The target is a DUF4123 domain-containing protein from Enterobacterales.

Target sequence: MVNENISFMNCAISIETRMQSYYNSPFSMSAEDREFLKDKQNQIRLIKAVSEYDLPVFVIGHDPECKNREIDNFVRHDSFILRLALLVLSVRLNIHNGTRAQSFYWMCSEEAVSFIERLDDMQTIDAIIRGELYFKPVRPLPELAEGDWSSIFGNDKPHMELAAYLQLRYEDWSN

Starting binder sequence: RTIFERVYAQSETPEEIVENLKEALKDASEDELVQSAEDVFDFLDETGDDELVSKLQIVIAKAA

The predicted pose of the binder on its target:
């Protein structure tokens, strides 16, 4: 979990801040989150915060309205897009080998789980580039960087609080 | 030569890179910590070694 969180964060850093021409970012971030991510000190603080907890910090969602989006072939060769695809394929393996309760705990909406299960490797890459699969931080990035997880997850079993939090975030996205 | 470049050149194993970076960062300035984070991120892009890079990023984060 800690390594996966750091890997997702590194993909977000590269795609949102270091690449100048992504018109179809797979990350669903606010303008405030993107601005926060531009500061190298904030990146270090985010890595520190996500390394201190073994809980998912990104949610994977499914947007079927993006299925017909045009794909830029240059993006298919981007090393961080390919790393993001490998992370999603790892999530797919966990879904196949685990229970559906683990899939929800591992940061997928029910719709995203069903969609991921049907994809092969190339379809997964294309779904990410198209925005059919999207990645959203569970909290605003400044809040994550503060490292005070008790305000987000309470003082008890953080994994159960994260599941409840992801359910609330899913409802917000539906609205 | 940046801190990470020196550490990488002086180290033979991934474990040595991690330990030597930890030692080198004990007295690092804020600018040196930022440069190390950039160098380690570029190292990820060049090598794809997610496991080693995650360890190096944690070392930098703890020094900050």
């Amino acid at each position: 979990m800690v390594n996966e969180n750091i890997s997702f964060m590194n993909c977000a850093i590269s795609i949102e801040t270091r690449m100048q021409s992504y018109y179809n970012s797979p990350f669903s971030m606010s303008a405030e989150d993107r601005e926060f991510l531009k500061d190298k000190q904030n990146q270090i603080r985010l890595i520190k915060a996500v390394s201190e907890y073994d809980l998912p910090v990104f949610v994977i969602g499914h947007d079927p309205e993006c299925k017909n989006r045009e794909i830029d072939n240059f993006v298919r060769h981007d090393s961080f897009i390919l790393r993001l695809a490998l992370l999603v394929l790892s999530v797919r393996l966990n879904i196949h080998n685990g229970t559906r309760a683990q899939s929800f705990y591992w940061m997928c909406s029910e719709e995203a789980v069903s969609f991921i299960e049907r994809l092969d490797d190339m379809q997964t890459i294309d779904a990410i580039i198209r925005g059919e699969l999207y990645f959203k931080p569970v909290r605003p990035l400044p809040e994550l960087a503060e490292g005070d997880w008790s305000s987000i997850f309470g003082n008890d079993k953080p994994h159960m609080e994260l599941a409840a939090y992801l359910q609330l975030r899913y409802e917000d996205w539906s609205n | 030569r940046t801190i990470f470049e020196r550490v990488y050149a002086q180290s033979e194993t991934p474990e040595e890179i991690v330990e030597n970076l930890k030692e080198a960062l004990k007295d690092a300035s804020e600018d040196e910590l930022v440069q190390s984070a950039e160098d380690v991120f570029d190292f990820l892009d060049e090598t794809g070694d997610d496991e080693l890079v995650s360890k190096l990023q944690i070392v930098i984060a703890k020094a900050a």

All structures and effects on binding are computed rather than measured, and are best read as plausible estimates.

## Design 1: D42G

D42, in helix 3 of the binder, forms a salt bridge with target R18. Mutation to glycine is predicted to diminish binding sharply, so the starting binder remains the parent sequence. No reliable complex emerges; both the lost charge pair and glycine's low helix propensity may contribute.

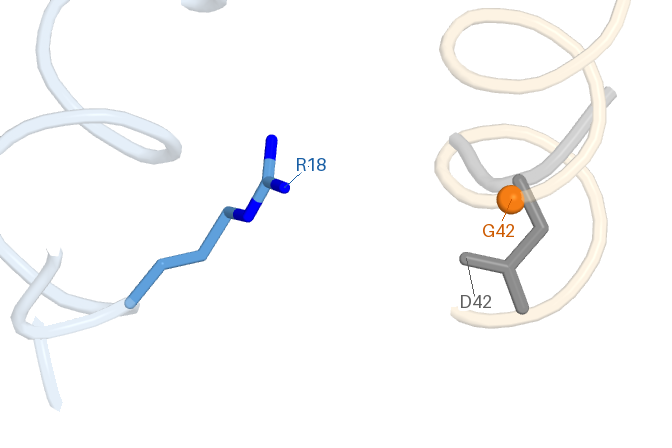
D42G beside target R18, with the old side chain in gray, the new residue in orange and the target in blue. Here and below, any dashes link polar atoms that lie close in one sampled model; the text goes by what most predictions agree on, which may be fewer bonds.

## Design 2: E38Y

E38Y replaces a helix 3 glutamate that lies against target K40 and pairs with its charge. The design badly underperforms the parent sequence in silico. Its placement is uncertain, possibly because a bulky, neutral ring cannot complement lysine as a carboxylate does.

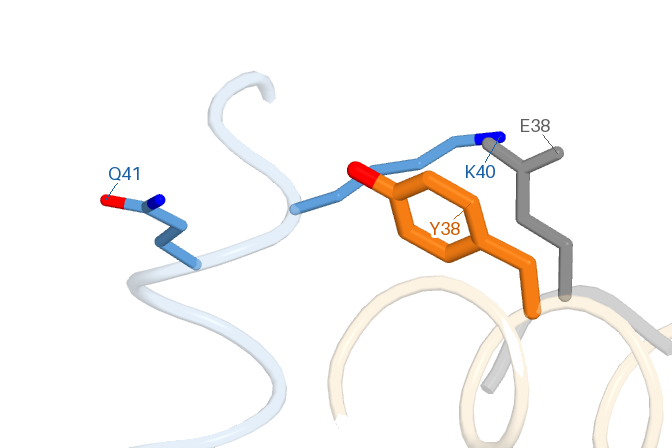
E38Y with target K40 and Q41.

## Design 3: L44Q

Binder L44, in helix 3, contacts target N10, F80 and R83, and its backbone hydrogen-bonds to R83. Glutamine here is predicted to diminish binding greatly. The new contacts are unresolved, but a polar amide probably suits the surface around target F80 less well than leucine.

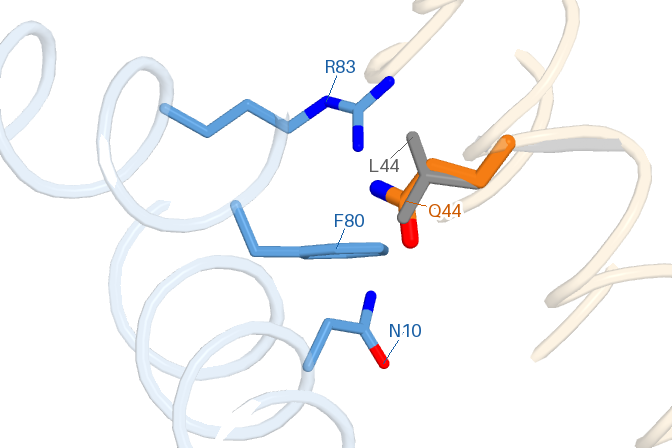
L44Q overlaid on the parent pose, with target N10, F80 and R83.

## Design 4: E38H

Histidine replaces binder E38, the salt-bridge partner of target K40. In silico, this design underperforms by a wide margin and has no dependable binding mode. Histidine, like tyrosine, brings a ring and no negative charge, which suggests that a flexible acid fits better here.

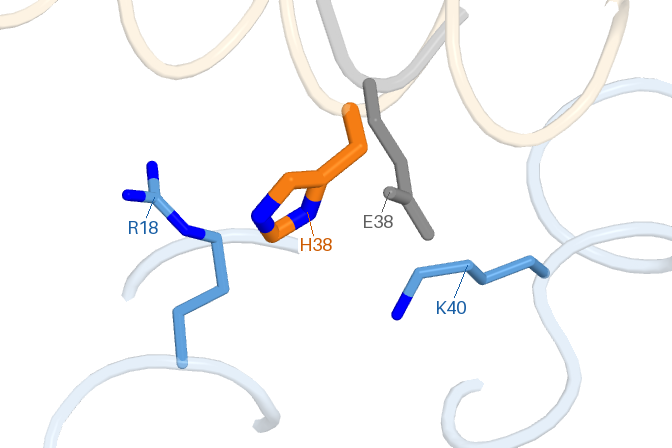
E38H with target R18 and K40.

## Design 5: I58M

I58M alters a helix 4 residue that rests against target I6 and S51. Although conservative, the mutation is predicted to diminish binding severely. The binder cannot be placed with confidence, so hydrophobicity alone seems insufficient, and isoleucine's compact, branched shape may matter.

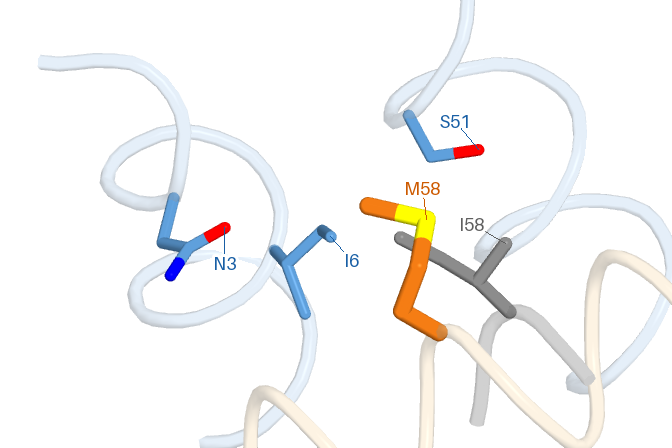
I58M with target N3, I6 and S51.

## Design 6: V34W

Binder V34, in helix 3, sits against target K40 and Q41. With tryptophan in its place, the design strongly underperforms in silico. The complex is poorly defined, perhaps because the indole is too large to fit between the helices.

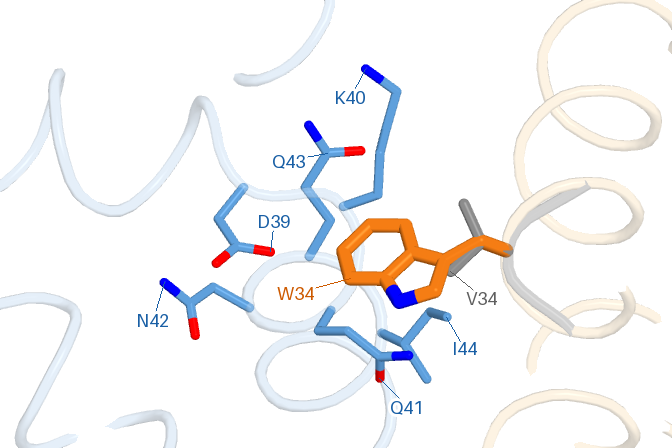
V34W superimposed on the parent pose, with target residues D39 through I44.

## Design 7: D45K

D45K reverses the charge of a helix 3 residue that hydrogen-bonds to target S79 and touches F80. This is predicted to diminish binding markedly. No trustworthy arrangement results, and repulsion from nearby target R18 and R83 is a plausible cause.

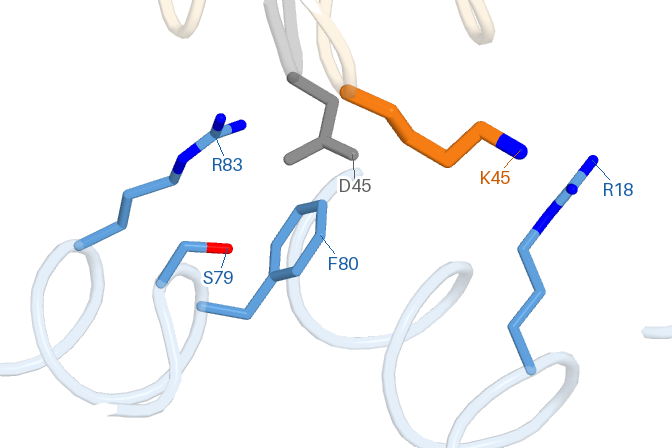
D45K with target R18, S79, F80 and R83.

## Design 8: F41K

Binder F41 reaches from helix 3 into a patch formed by target N10, I13, S14, R18 and F80. The lysine variant underperforms heavily in silico. Its contacts cannot be assigned, but it would presumably bury a positive charge next to target I13 and R18.

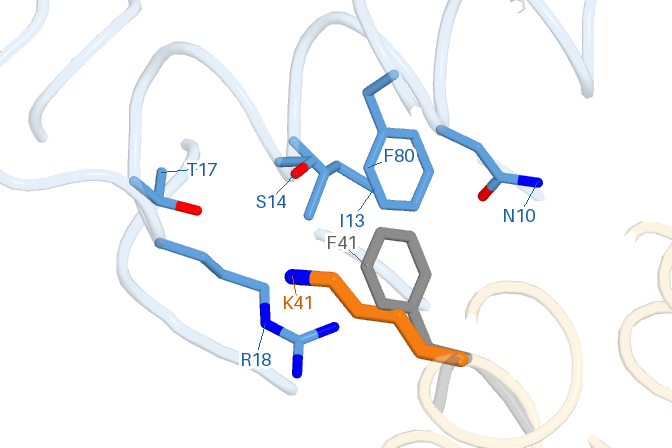
F41K overlaid on the parent pose, with target N10, I13, S14, T17, R18 and F80.

## Design 9: F41W

F41W enlarges the binder's ring in the same patch, around target I13 and R18. The mutation is predicted to diminish binding, though less drastically than lysine. The docking is again uncertain; tryptophan keeps the nonpolar character but may exceed the available space.

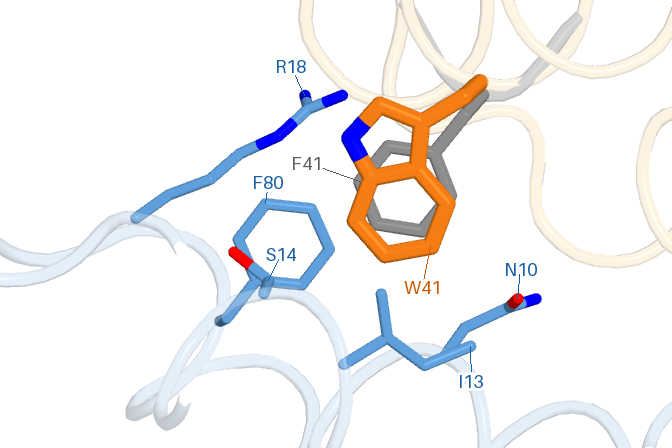
F41W with target N10, I13, S14, R18 and F80.

## Design 10: S54N

Binder S54, in helix 4, contacts target I6. Mutation to asparagine is predicted to boost binding, and this design becomes the parent sequence. N54 keeps the I6 contact and adds hydrogen bonds to target S7, N10 and the backbone of N3. The longer amide, both a donor and an acceptor, probably reaches polar groups that serine cannot.

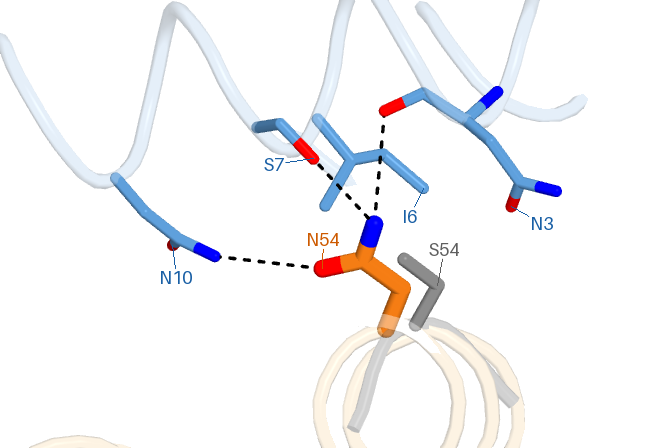
S54N with target N3, I6, S7 and N10.

## Design 11: L33D

L33D puts an acid at a helix 3 position that only grazes target I44. In silico, the design greatly underperforms the new parent sequence, with no well-defined complex. So marginal a contact does not explain the result; leucine may instead support the binder's own fold.

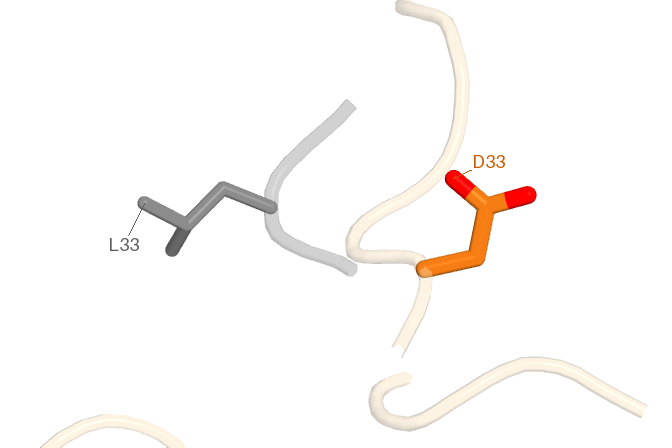
L33D superimposed on the parent pose, with no target residue near enough to draw.

## Design 12: A61D

In the parent sequence, A61 of helix 4 nestles against target I47 and K48. Aspartate here is predicted to diminish binding steeply, and the binder's position becomes unreliable. The cost of crowding a carboxylate against target I47 may outweigh any attraction to K48.

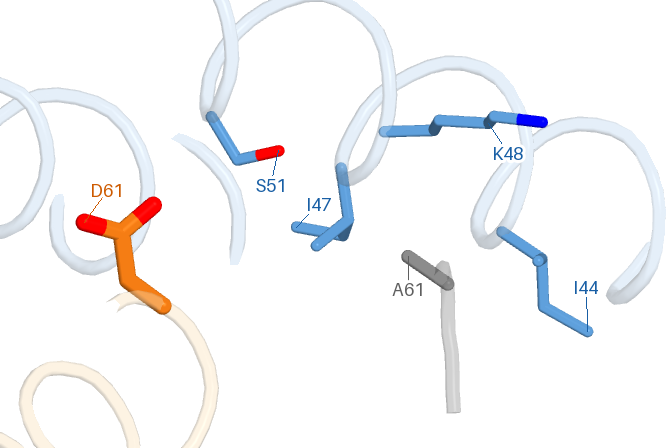
A61D overlaid on the parent pose, with target I44, I47, K48 and S51.

## Design 13: Q57Y

Q57Y replaces a helix 4 glutamine that hydrogen-bonds to target N10. The result underperforms severely in silico and yields no credible interface. A rigid phenol probably cannot reproduce the amide's hydrogen bond in the same space.

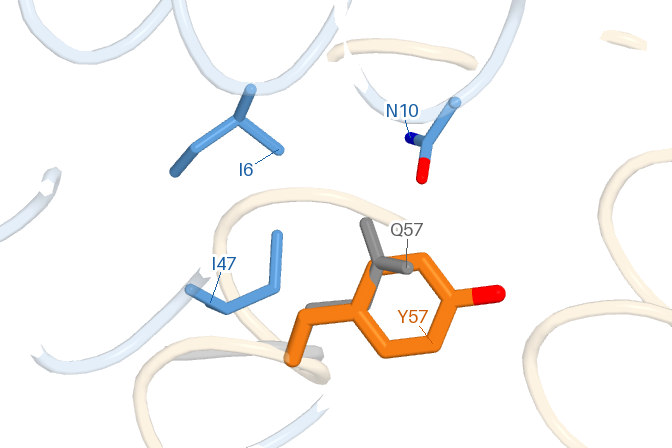
Q57Y superimposed on the parent pose, with target I6, N10 and I47.

## Design 14: L44A

L44A shortens the binder side chain that meets target N10, F80 and R83. The truncation is predicted to diminish binding. A44 retains the backbone hydrogen bond to R83, and binder T47 gains one, but leucine's packing is gone. Binder V34, A37 and F41 also lose contact with target Q41, K40 and S14, respectively, suggesting that leucine helps seat the whole helix.

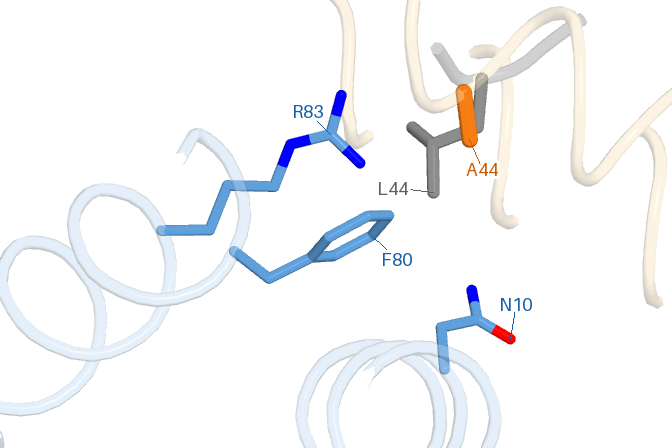
L44A with target N10, F80 and R83.

## Design 15: D42S

Serine replaces binder D42, which pairs with target R18. The design underperforms by a large margin in silico, and its binding mode is unresolved. Serine and glycine both lack the negative charge, pointing to the salt bridge as the likely requirement.

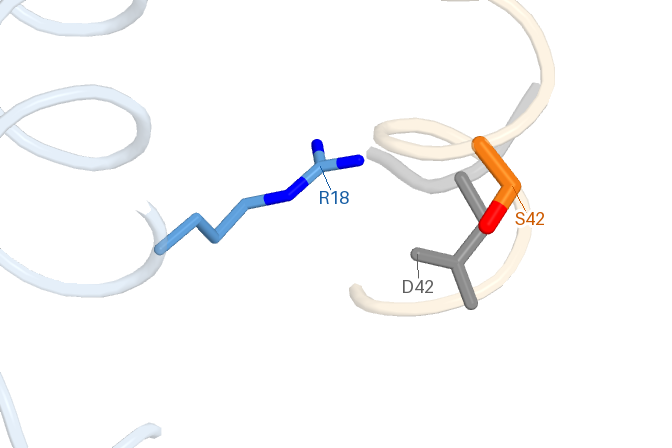
D42S beside target R18.

## Design 16: A37Q

Binder A37, in helix 3, touches target K40 and I44 in the parent sequence. Glutamine is predicted to boost binding strongly, and A37Q is carried forward with S54N. Q37 lies against target I44, while binder F41 loses contact with target S14 and binder L44 with target N10. These contacts do not account for the gain, although the longer side chain may cover I44 more fully.

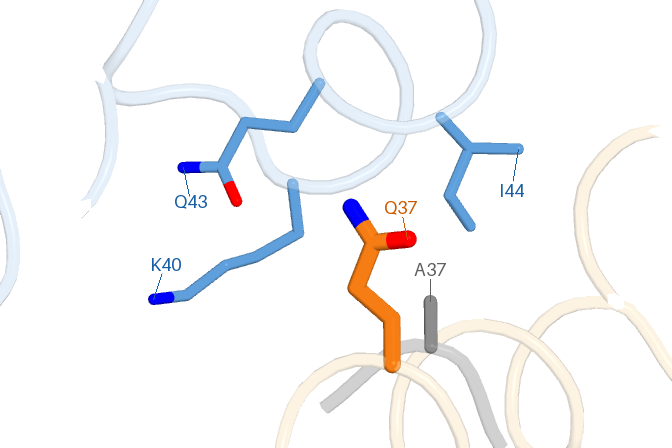
A37Q with target K40, Q43 and I44.

## Design 17: L44H

Binder L44 now leans on target R83. Exchanging it for histidine is predicted to diminish binding sharply. H44 contacts target F80 instead, binder N54 loses its hold on target N3 and I6, and target K48 meets binder A64 in place of A61. The ring appears to shift the binder. Together with glutamine and alanine, it suggests that this position needs a sizeable aliphatic group.

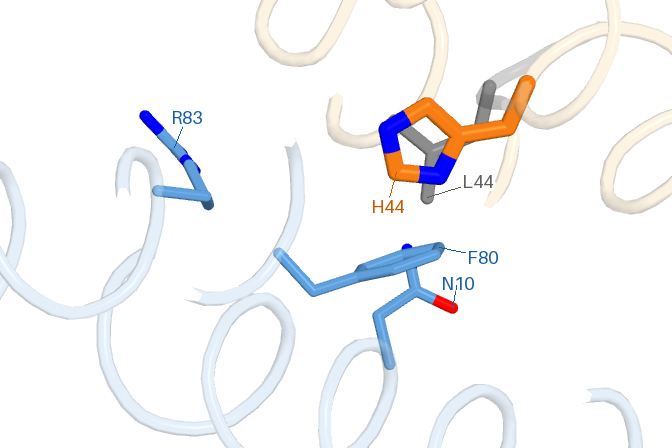
L44H with target N10, F80 and R83.

## Design 18: F41M

F41M replaces the binder ring that now contacts target N10, I13 and R18. This design outperforms the parent sequence in silico and is retained. M41 keeps the same partners, binder Q37 gains packing and a hydrogen bond with target Q43, and binder L44 regains target N10. Uncharged unlike lysine, and slimmer than either aromatic residue, methionine may fill the patch while letting its neighbors settle.

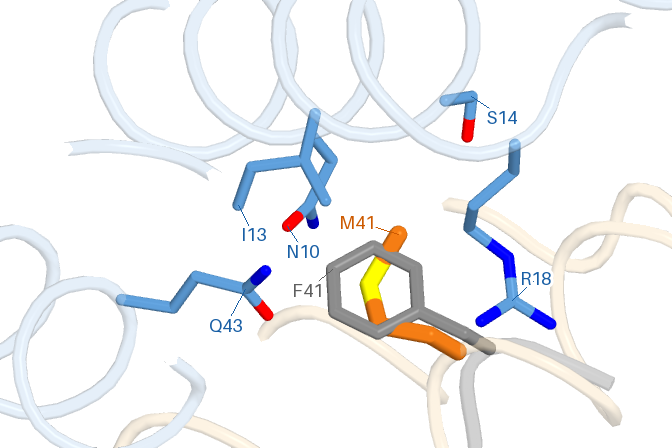
F41M with target N10, I13, S14, R18 and Q43.

## Final design and target preferences

The best design is A37Q+F41M+S54N, which far outperforms the starting binder in silico and has a confidently predicted interface.

Final binder sequence: RTIFERVYAQSETPEEIVENLKEALKDASEDELVQSQEDVMDFLDETGDDELVNKLQIVIAKAA

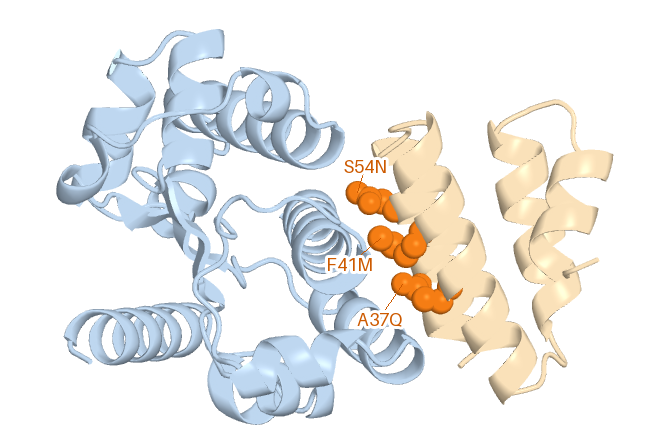
The final complex, with the target in pale blue, the binder in pale orange and the side chains of A37Q+F41M+S54N as orange spheres.

The predictions favor a binder that meets this helical surface with helices 3 and 4. On helix 3, they prefer a flexible nonpolar side chain at position 41 against target N10, I13 and R18, leucine at 44 against target N10 and R83, a compact valine at 34, and glutamine at 37 beside target Q43 and I44. Acids suit the target's basic residues: in the final model, binder D42 pairs with R18 and binder D45 with R18 and R83, while binder E38 rests against K40 without its initial salt bridge.

On helix 4, the predictions favor amides at 54 and 57 that hydrogen-bond around target N10, a branched isoleucine at 58 against target I6, and a small alanine at 61 beside target K48. They disfavor removing the acids, placing rings at 34, 38, 44 or 57, enlarging the ring at 41, and introducing the tested charges at 33, 41 or 61. Methionine at 58 and a short or polar side chain at 44 are also predicted to diminish binding.